Interviewer: The target is the coenzyme Q-binding protein COQ10 START domain-containing protein from a SAR86 cluster bacterium.

Target sequence: MPSNFNYEEFIAKDSKEVFELISNFEDYKNFLPGCTDSEILSRTKDYDIGRLNFNFFNKDYFIESRNSKMPTELNIKQLKGPFNSLDASWKVVEKDLGCLVIFSVEFNAPILLRPFMQQSLIDTFASKFISAFLKKVS

Starting minibinder: DVDPGAEFLVHARLDMEDDPEKRELLRQLAEILRRAAENGGELTPEDREAAERIVARYQELAELRR

Folding the sequences together gives this model.
């Protein structure tokens, strides 16, 4: 059974400006916790291949992903990384006087490690990343 | 087989764990996963069995100390 995290918040800013900040994958190294590098390895008409490097617990990790960008939605699918699978999505919905930012992620940890993937752990890690994005767009 | 990055998930759990017995189990599991990463992601039969015992004991302690 996959793990998930969902979050939404209203931001009193223009939706196009907010989405541009959130979807700027190459900028992630400048604000995401533990992120030491962020780059697009390959660009195609339909999707990008991206890479994020992290240093956590004095060890280096990475995620490579297939990034699909639409006018108000960014989808990130892990191709290589610590999870068996991970799919994340950002959506930004225009509203009166601002926008609603919607984030979701669904992932499968390796089966051996699933007993350790309690929701409190997931919420704690996801909230740190969400807080960084919210700070970036505020 | 286990991805080299899977050790991250154990360290993430360990960072939030304050029960000494659970911490020791997580440390042992992290070491097993570190060895697997050095061996191309493959657990030896002995390490797989040890990891499974560690997970079972952790779950037992979590049940008892809930």
């Amino acid at each position: 059974m996959p793990s998930n995290f969902n979050y939404e918040e209203f931001i009193a800013k223009d939706s196009k400006e907010v989405f541009e900040l959130i979807s700027n994958f190459e900028d992630y190294k400048n604000f995401l916790p533990g992120c030491t590098d962020s780059e697009i390895l390959s660009r195609t008409k339909d999707y990008d291949i991206g890479r994020l490097n992290f240093n956590f617990f004095n060890k280096d990790y990475f995620i490579e992903s297939r990034n699909s960008k639409m006018p108000t939605e960014l989808n990130i699918k892990q191709l290589k990384g610590p999870f068996n699978s991970l799919d994340a999505s950002w959506k930004v919905v225009e509203k009166d006087l601002g926008c609603l930012v919607i984030f979701s992620v669904e992932f499968n940890a390796p089966i051996l490690l699933r007993p350790f993937m309690q929701q409190s752990l997931i919420d704690t890690f996801a909230s740190k990343f969400i807080s960084a994005f919210l700070k970036k767009v505020s | 087989d286990v991805d080299p990055g899977a050790e991250f998930l154990v360290h993430a759990r360990l960072d939030m764990e304050d029960d000494p017995e659970k911490r020791e189990l997580l440390r042992q599991l992290a070491e097993i996963l570190r060895r697997a990463a050095e061996n191309g992601g493959e657990l030896t039969p002995e390490d797989r069995e040890a990891a499974e015992r560690i997970v079972a004991r952790y779950q037992e302690l979590a049940e008892l100390r809930r």

Designer: Every structure and binding outcome we discuss is computed, not measured.

Interviewer: The first mutant swaps the binder's D to H at position 3 and V to M at 55. D3, in a loop, grazes target G81 and P82; V55, on helix 3, meets target L112, P115 and F116. Where does it stand?

Designer: Behind the starting design in predicted binding, so that stays the parent, our best so far. H3 only skims the target and M55 keeps valine's partners. Binder R13 loses its hydrogen bond to target Q118, which may contribute.

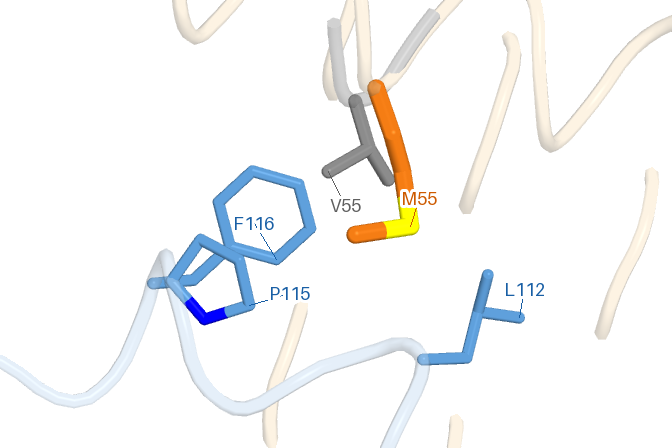
V to M at 55 beside L112, P115 and F116, with the old side chain gray, the new orange and target residues blue. In every panel, a dashed line is a polar contact in that particular model; some don't hold up in repeat predictions, and the text doesn't count them.

Interviewer: How would D to W at 3 and Y to L at 58 change engagement? Y58 rests against target F116.

Designer: Predicted engagement weakens sharply, with no reliable pose. Tryptophan may be too bulky, or leucine a poor substitute for tyrosine's ring.

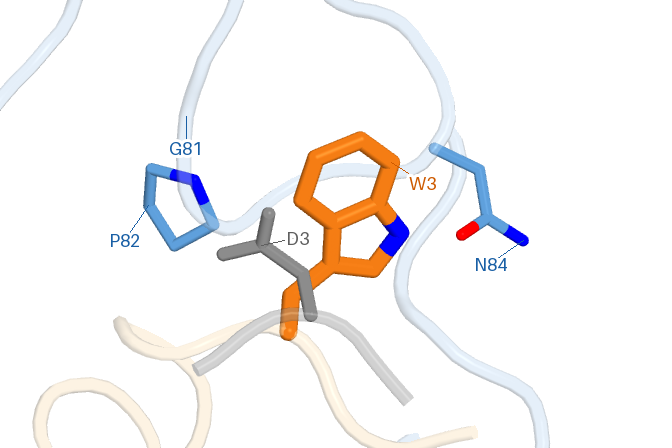
D to W at 3, near target G81, P82 and N84.

Interviewer: On helix 1, L9 touches target F83, L113 and M117, and H11 touches target F57 and K59. Do L to Q at 9 and H to E at 11 strengthen the hold?

Designer: No, predicted binding gets much weaker, and the pose is uncertain. I suspect the cost of burying a polar amide among greasy side chains, though E11 may share the blame.

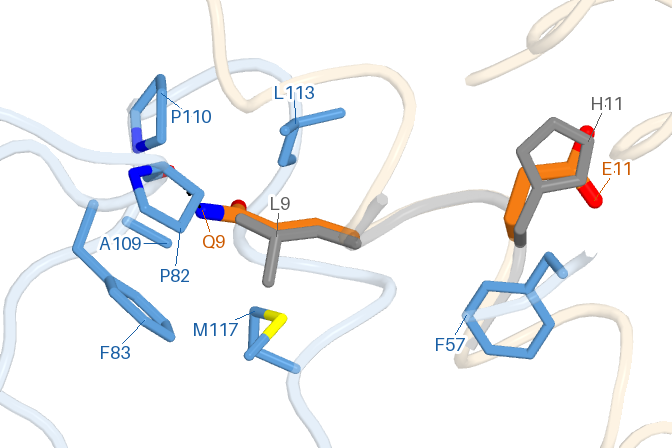
L to Q at 9 and H to E at 11, with target F57, F83, L113 and M117.

Interviewer: What is the impact of A to N at 12 and L to H at 33? A12 nestles against target F57, L121 and F125, and L33 against target L113.

Designer: Strongly negative, by prediction, with no dependable placement. Both swaps put polar groups against hydrophobic surface, and asparagine may also crowd alanine's niche.

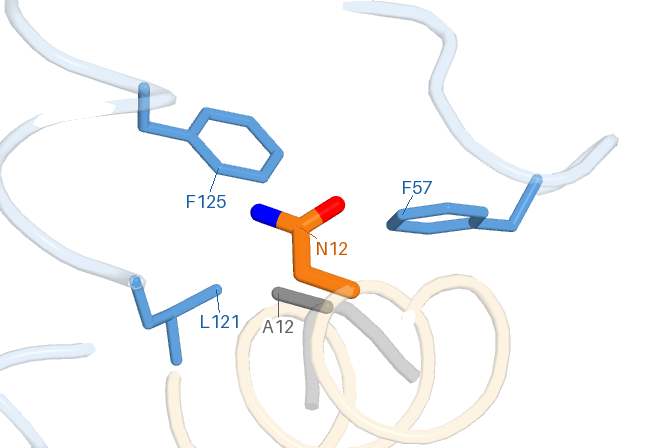
A to N at 12, overlaid on the parent's pose beside target F57, L121 and F125.

Interviewer: Where does F to T at 8 stand, on its own? F8 lies among target F56, F57, Y61 and F125.

Designer: Behind the parent, as modelled. T8 reaches only Y61, and binder L9 and L33 also lose contacts. Threonine is probably too small to fill this aromatic cluster.

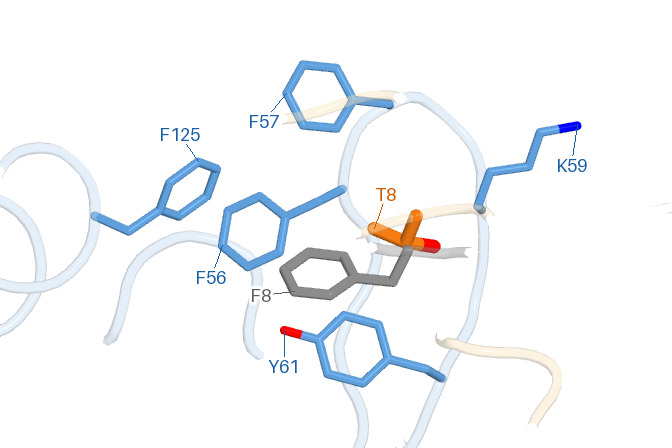
F to T at 8, among target F56, F57, Y61 and F125.

Interviewer: How would H to L at 11 and M to N at 16 alter engagement? H11 meets target F57 and K59, and M16 target L121 and T124.

Designer: Computed engagement is about unchanged, so the parent stays. The binder shifts: L11 finds target F56, F57 and Y61, N16 hardly reaches the surface, and binder L9 and V10 leave target L113. Gains and losses seem to cancel.

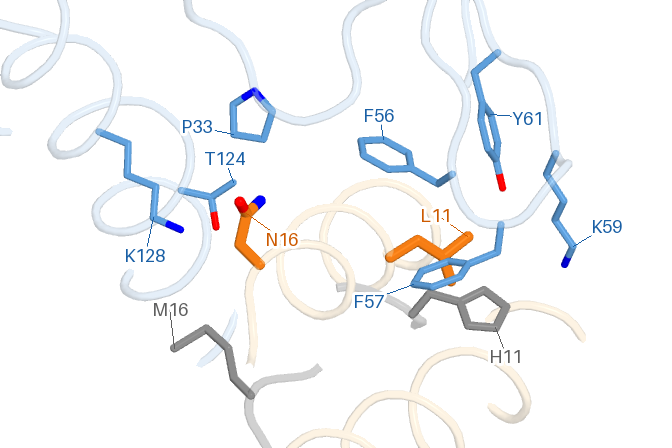
H to L at 11 and M to N at 16, with target F56, F57, Y61 and T124.

Interviewer: Do L to N at 9 and V to I at 55 tighten the grip? L9 sits against target F83, L113 and M117, and V55 against target L112, P115 and F116.

Designer: No, expected binding falls steeply, without a trustworthy pose. Isoleucine is the milder change, so my suspicion again falls on an amide at 9.

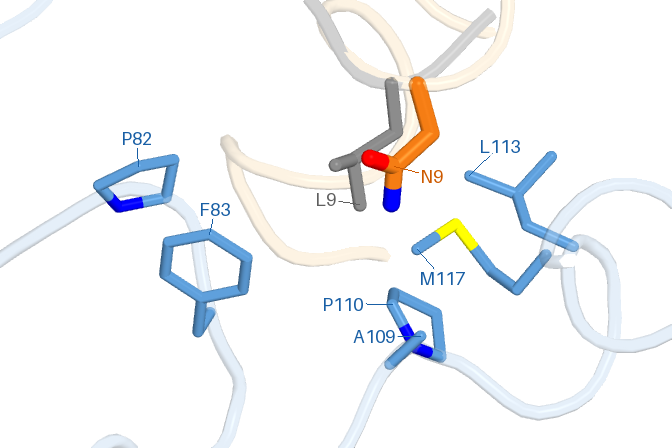
L to N at 9, with target F83, L113 and M117.

Interviewer: What about M to Q at 16 and L to V at 26? M16 touches target L121 and T124, and L26 target F116.

Designer: Positive, the prediction says, and this becomes the parent. Q16 keeps L121, while V26 has no steady contact. Binder Y58 gains a hydrogen bond to target Q118, which may help, yet F8 loses much of its aromatic packing. The contacts don't fully explain the gain.

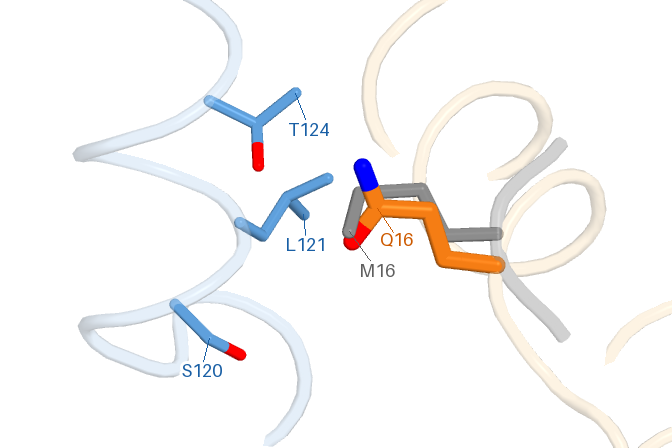
M to Q at 16, near target S120, L121 and T124.

Interviewer: Where do E to D at 7 and V to Y at 55 leave us? E7 forms a salt bridge with target K59, and V55 meets target L112 and P115.

Designer: Far behind the parent in the modelling, with no convincing pose. Tyrosine may overcrowd valine's spot, and the shorter aspartate might miss the lysine.

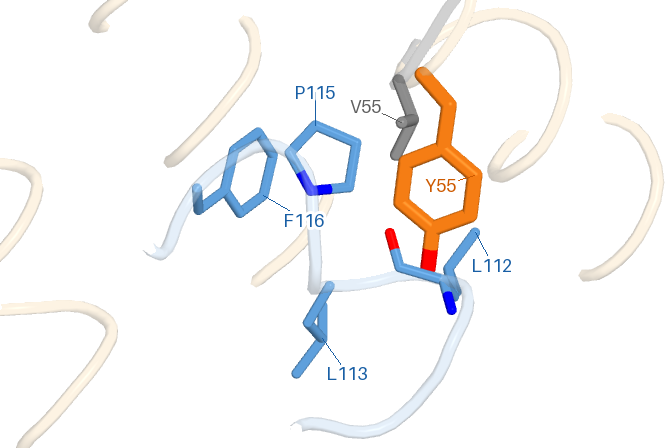
V to Y at 55, overlaid on the parent's pose beside target L112, P115 and F116.

Interviewer: How would F to Y at 8 and Y to L at 58 affect engagement? F8 now touches target Y61 and P82; Y58 touches target F116 and hydrogen-bonds to Q118.

Designer: It is predicted to weaken greatly, leaving the placement unresolved. Leucine cannot make that hydrogen bond and has featured in a steep drop before, but burying a new hydroxyl at 8 could also hurt.

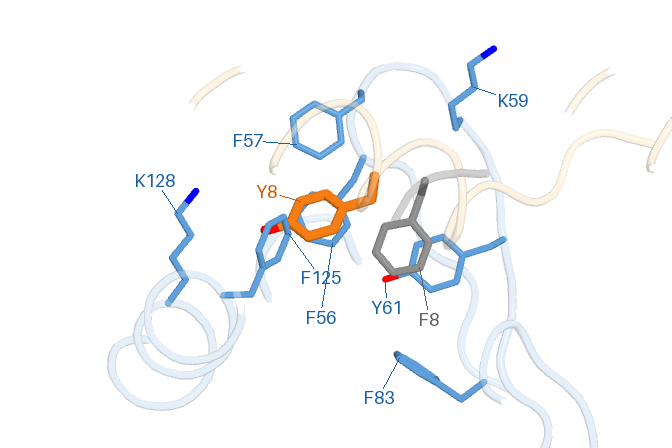
F to Y at 8, overlaid on the parent's pose among target F56, F57, Y61 and F125.

Interviewer: Does A to R at 62 alone strengthen the hold? A62, on helix 3, has no steady target contact.

Designer: Yes, predicted binding strengthens, and R62 is carried forward. It hydrogen-bonds to the backbone of target P115 and lies against Q118. Its length probably spans a gap that alanine cannot.

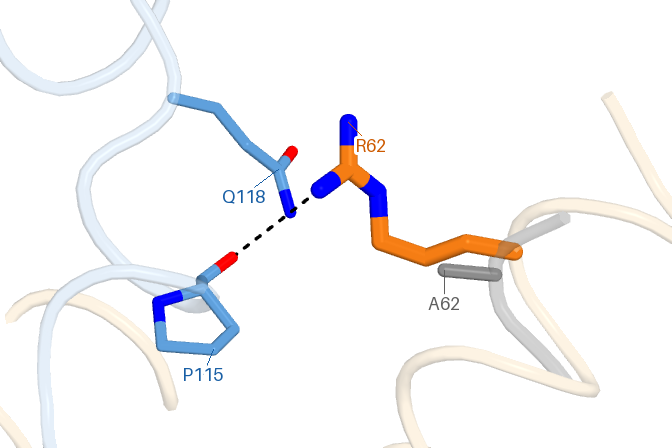
A to R at 62, with target P115 and Q118.

Interviewer: How would you describe D to P at 3 with L to M at 29? D3 now touches target P82, and L29, on helix 2, target F116.

Designer: Positive in the prediction, so both join the parent. P3 adds target P110, and M29 adds target L113. Binder F8 regains target F56 and F57, while E7 trades its salt bridge for contact with target Y61. Broader hydrophobic packing plausibly outweighs the lost charge pair.

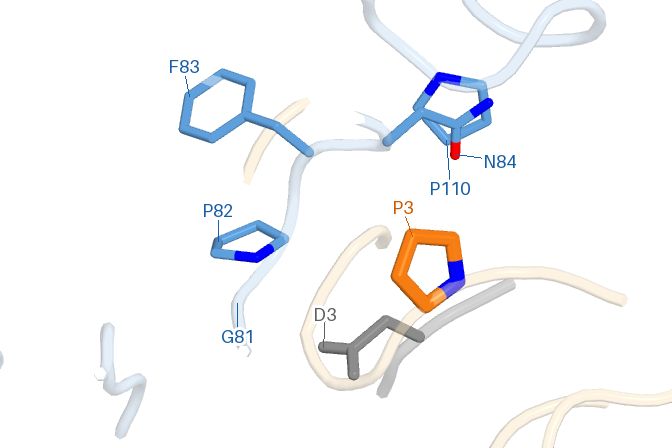
D to P at 3, near target P82, F83 and P110.

Interviewer: Where does the mutant with E to H at 7 and M to Q at 29 stand? E7 meets target Y61, and M29 target L113 and F116.

Designer: Behind the parent in computed binding. H7 keeps Y61. Q29 keeps F116 and hydrogen-bonds to target L112's backbone, but gives up L113. That bond may not repay the lost greasy contact.

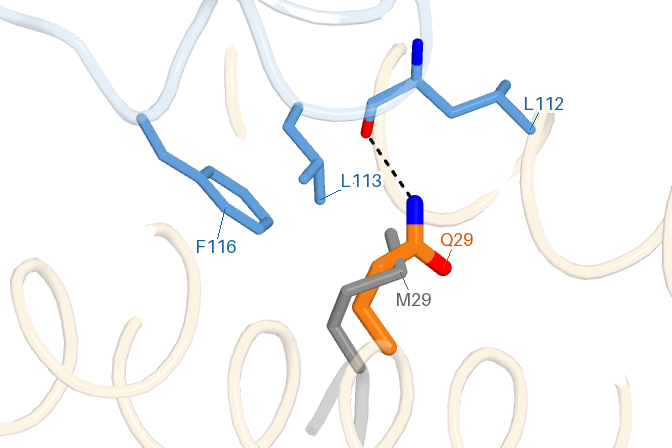
M to Q at 29, beside target L112, L113 and F116.

Interviewer: How would V to L at 2 and K to I at 22 change engagement? Neither old residue steadily touches the target.

Designer: Modelled engagement strengthens, giving a new parent. L2 reaches target P110 while I22 stays off the interface, so leucine's extra length is the likelier cause. The gain comes despite binder R62 losing its backbone hydrogen bond.

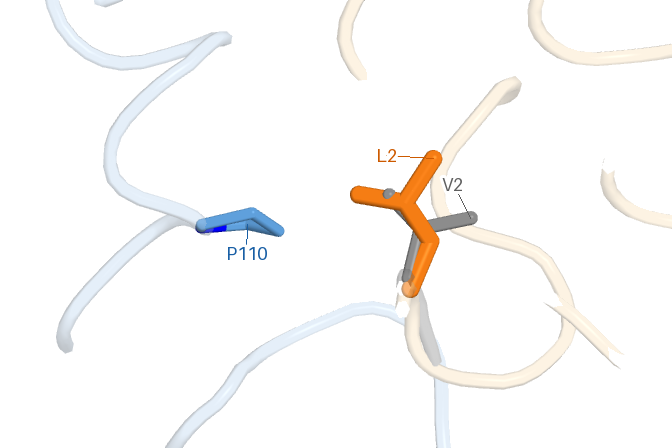
V to L at 2, beside target P110.

Interviewer: Do Q to D at 16 and Y to F at 58 improve the hold? Q16 touches target L121; Y58 touches target P115 and F116 and hydrogen-bonds to Q118.

Designer: No, predicted binding gets far weaker and the binder shifts. F58 keeps only F116, D16 loses contact, and binder A12 leaves target L121 and F125. The missing hydroxyl or a charge near L121 could be responsible.

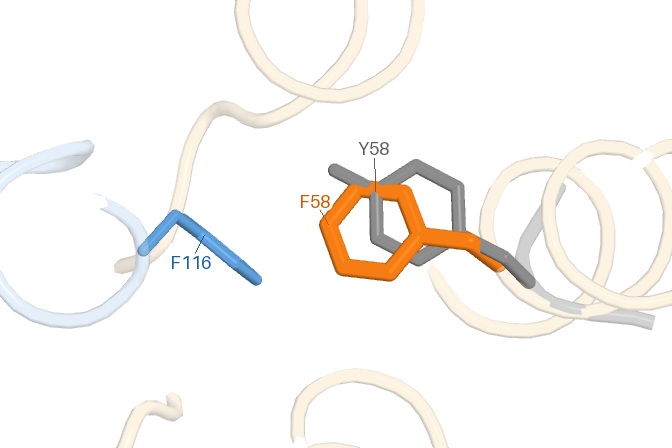
Y to F at 58 beside target F116, with the parent overlaid on the new pose.

Interviewer: And the impact of A to G at 12 with Q to N at 16? A12 meets target F57, L121 and F125, and Q16 target L121.

Designer: Very negative, the modelling suggests, with no credible pose. Asparagine at 16 appeared in a roughly neutral mutant earlier, so I suspect glycine, which removes a well-seated methyl and tends to loosen helices.

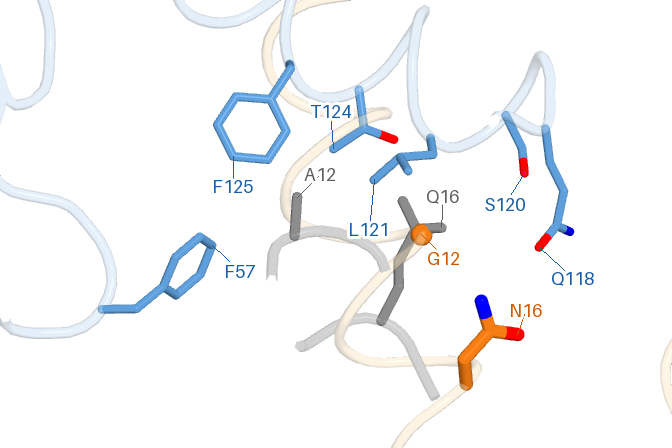
A to G at 12 and Q to N at 16, overlaid on the parent's pose near target F57, L121 and F125.

Interviewer: Which design is best overall?

Designer: The current parent, carrying L2, P3, Q16, I22, V26, M29 and R62. Its predicted binding is far better than the start's, with a confidently modelled interface.

Final sequence: DLPPGAEFLVHARLDQEDDPEIRELVRQMAEILRRAAENGGELTPEDREAAERIVARYQELRELRR

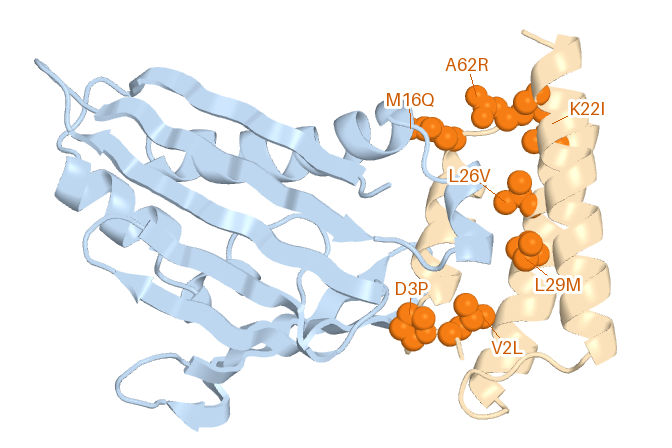
The final complex, with the target pale blue, the binder pale orange and side chains changed from the start as orange spheres.

Interviewer: What does this target want from a binder?

Designer: The predictions favor a hydrophobic face on helix 1: phenylalanine at 8 for the target's aromatic cluster, leucine at 9 for target F83, L113 and M117, and a small alanine at 12. They also favor nonpolar L2 and P3 by target P110, and M29, L33 and a compact V55 along target L112 to F116. Around target Q118, they prefer long or hydrogen-bonding side chains: R13, Y58 and R62. The salt bridge at 7 looks dispensable.

They argue against polar residues at 8, 9, 12, 29 or 33, glycine at 12, bulk at 55 and replacing Y58. Only the swaps at 8 and 62 appear alone, so the other preferences are less certain.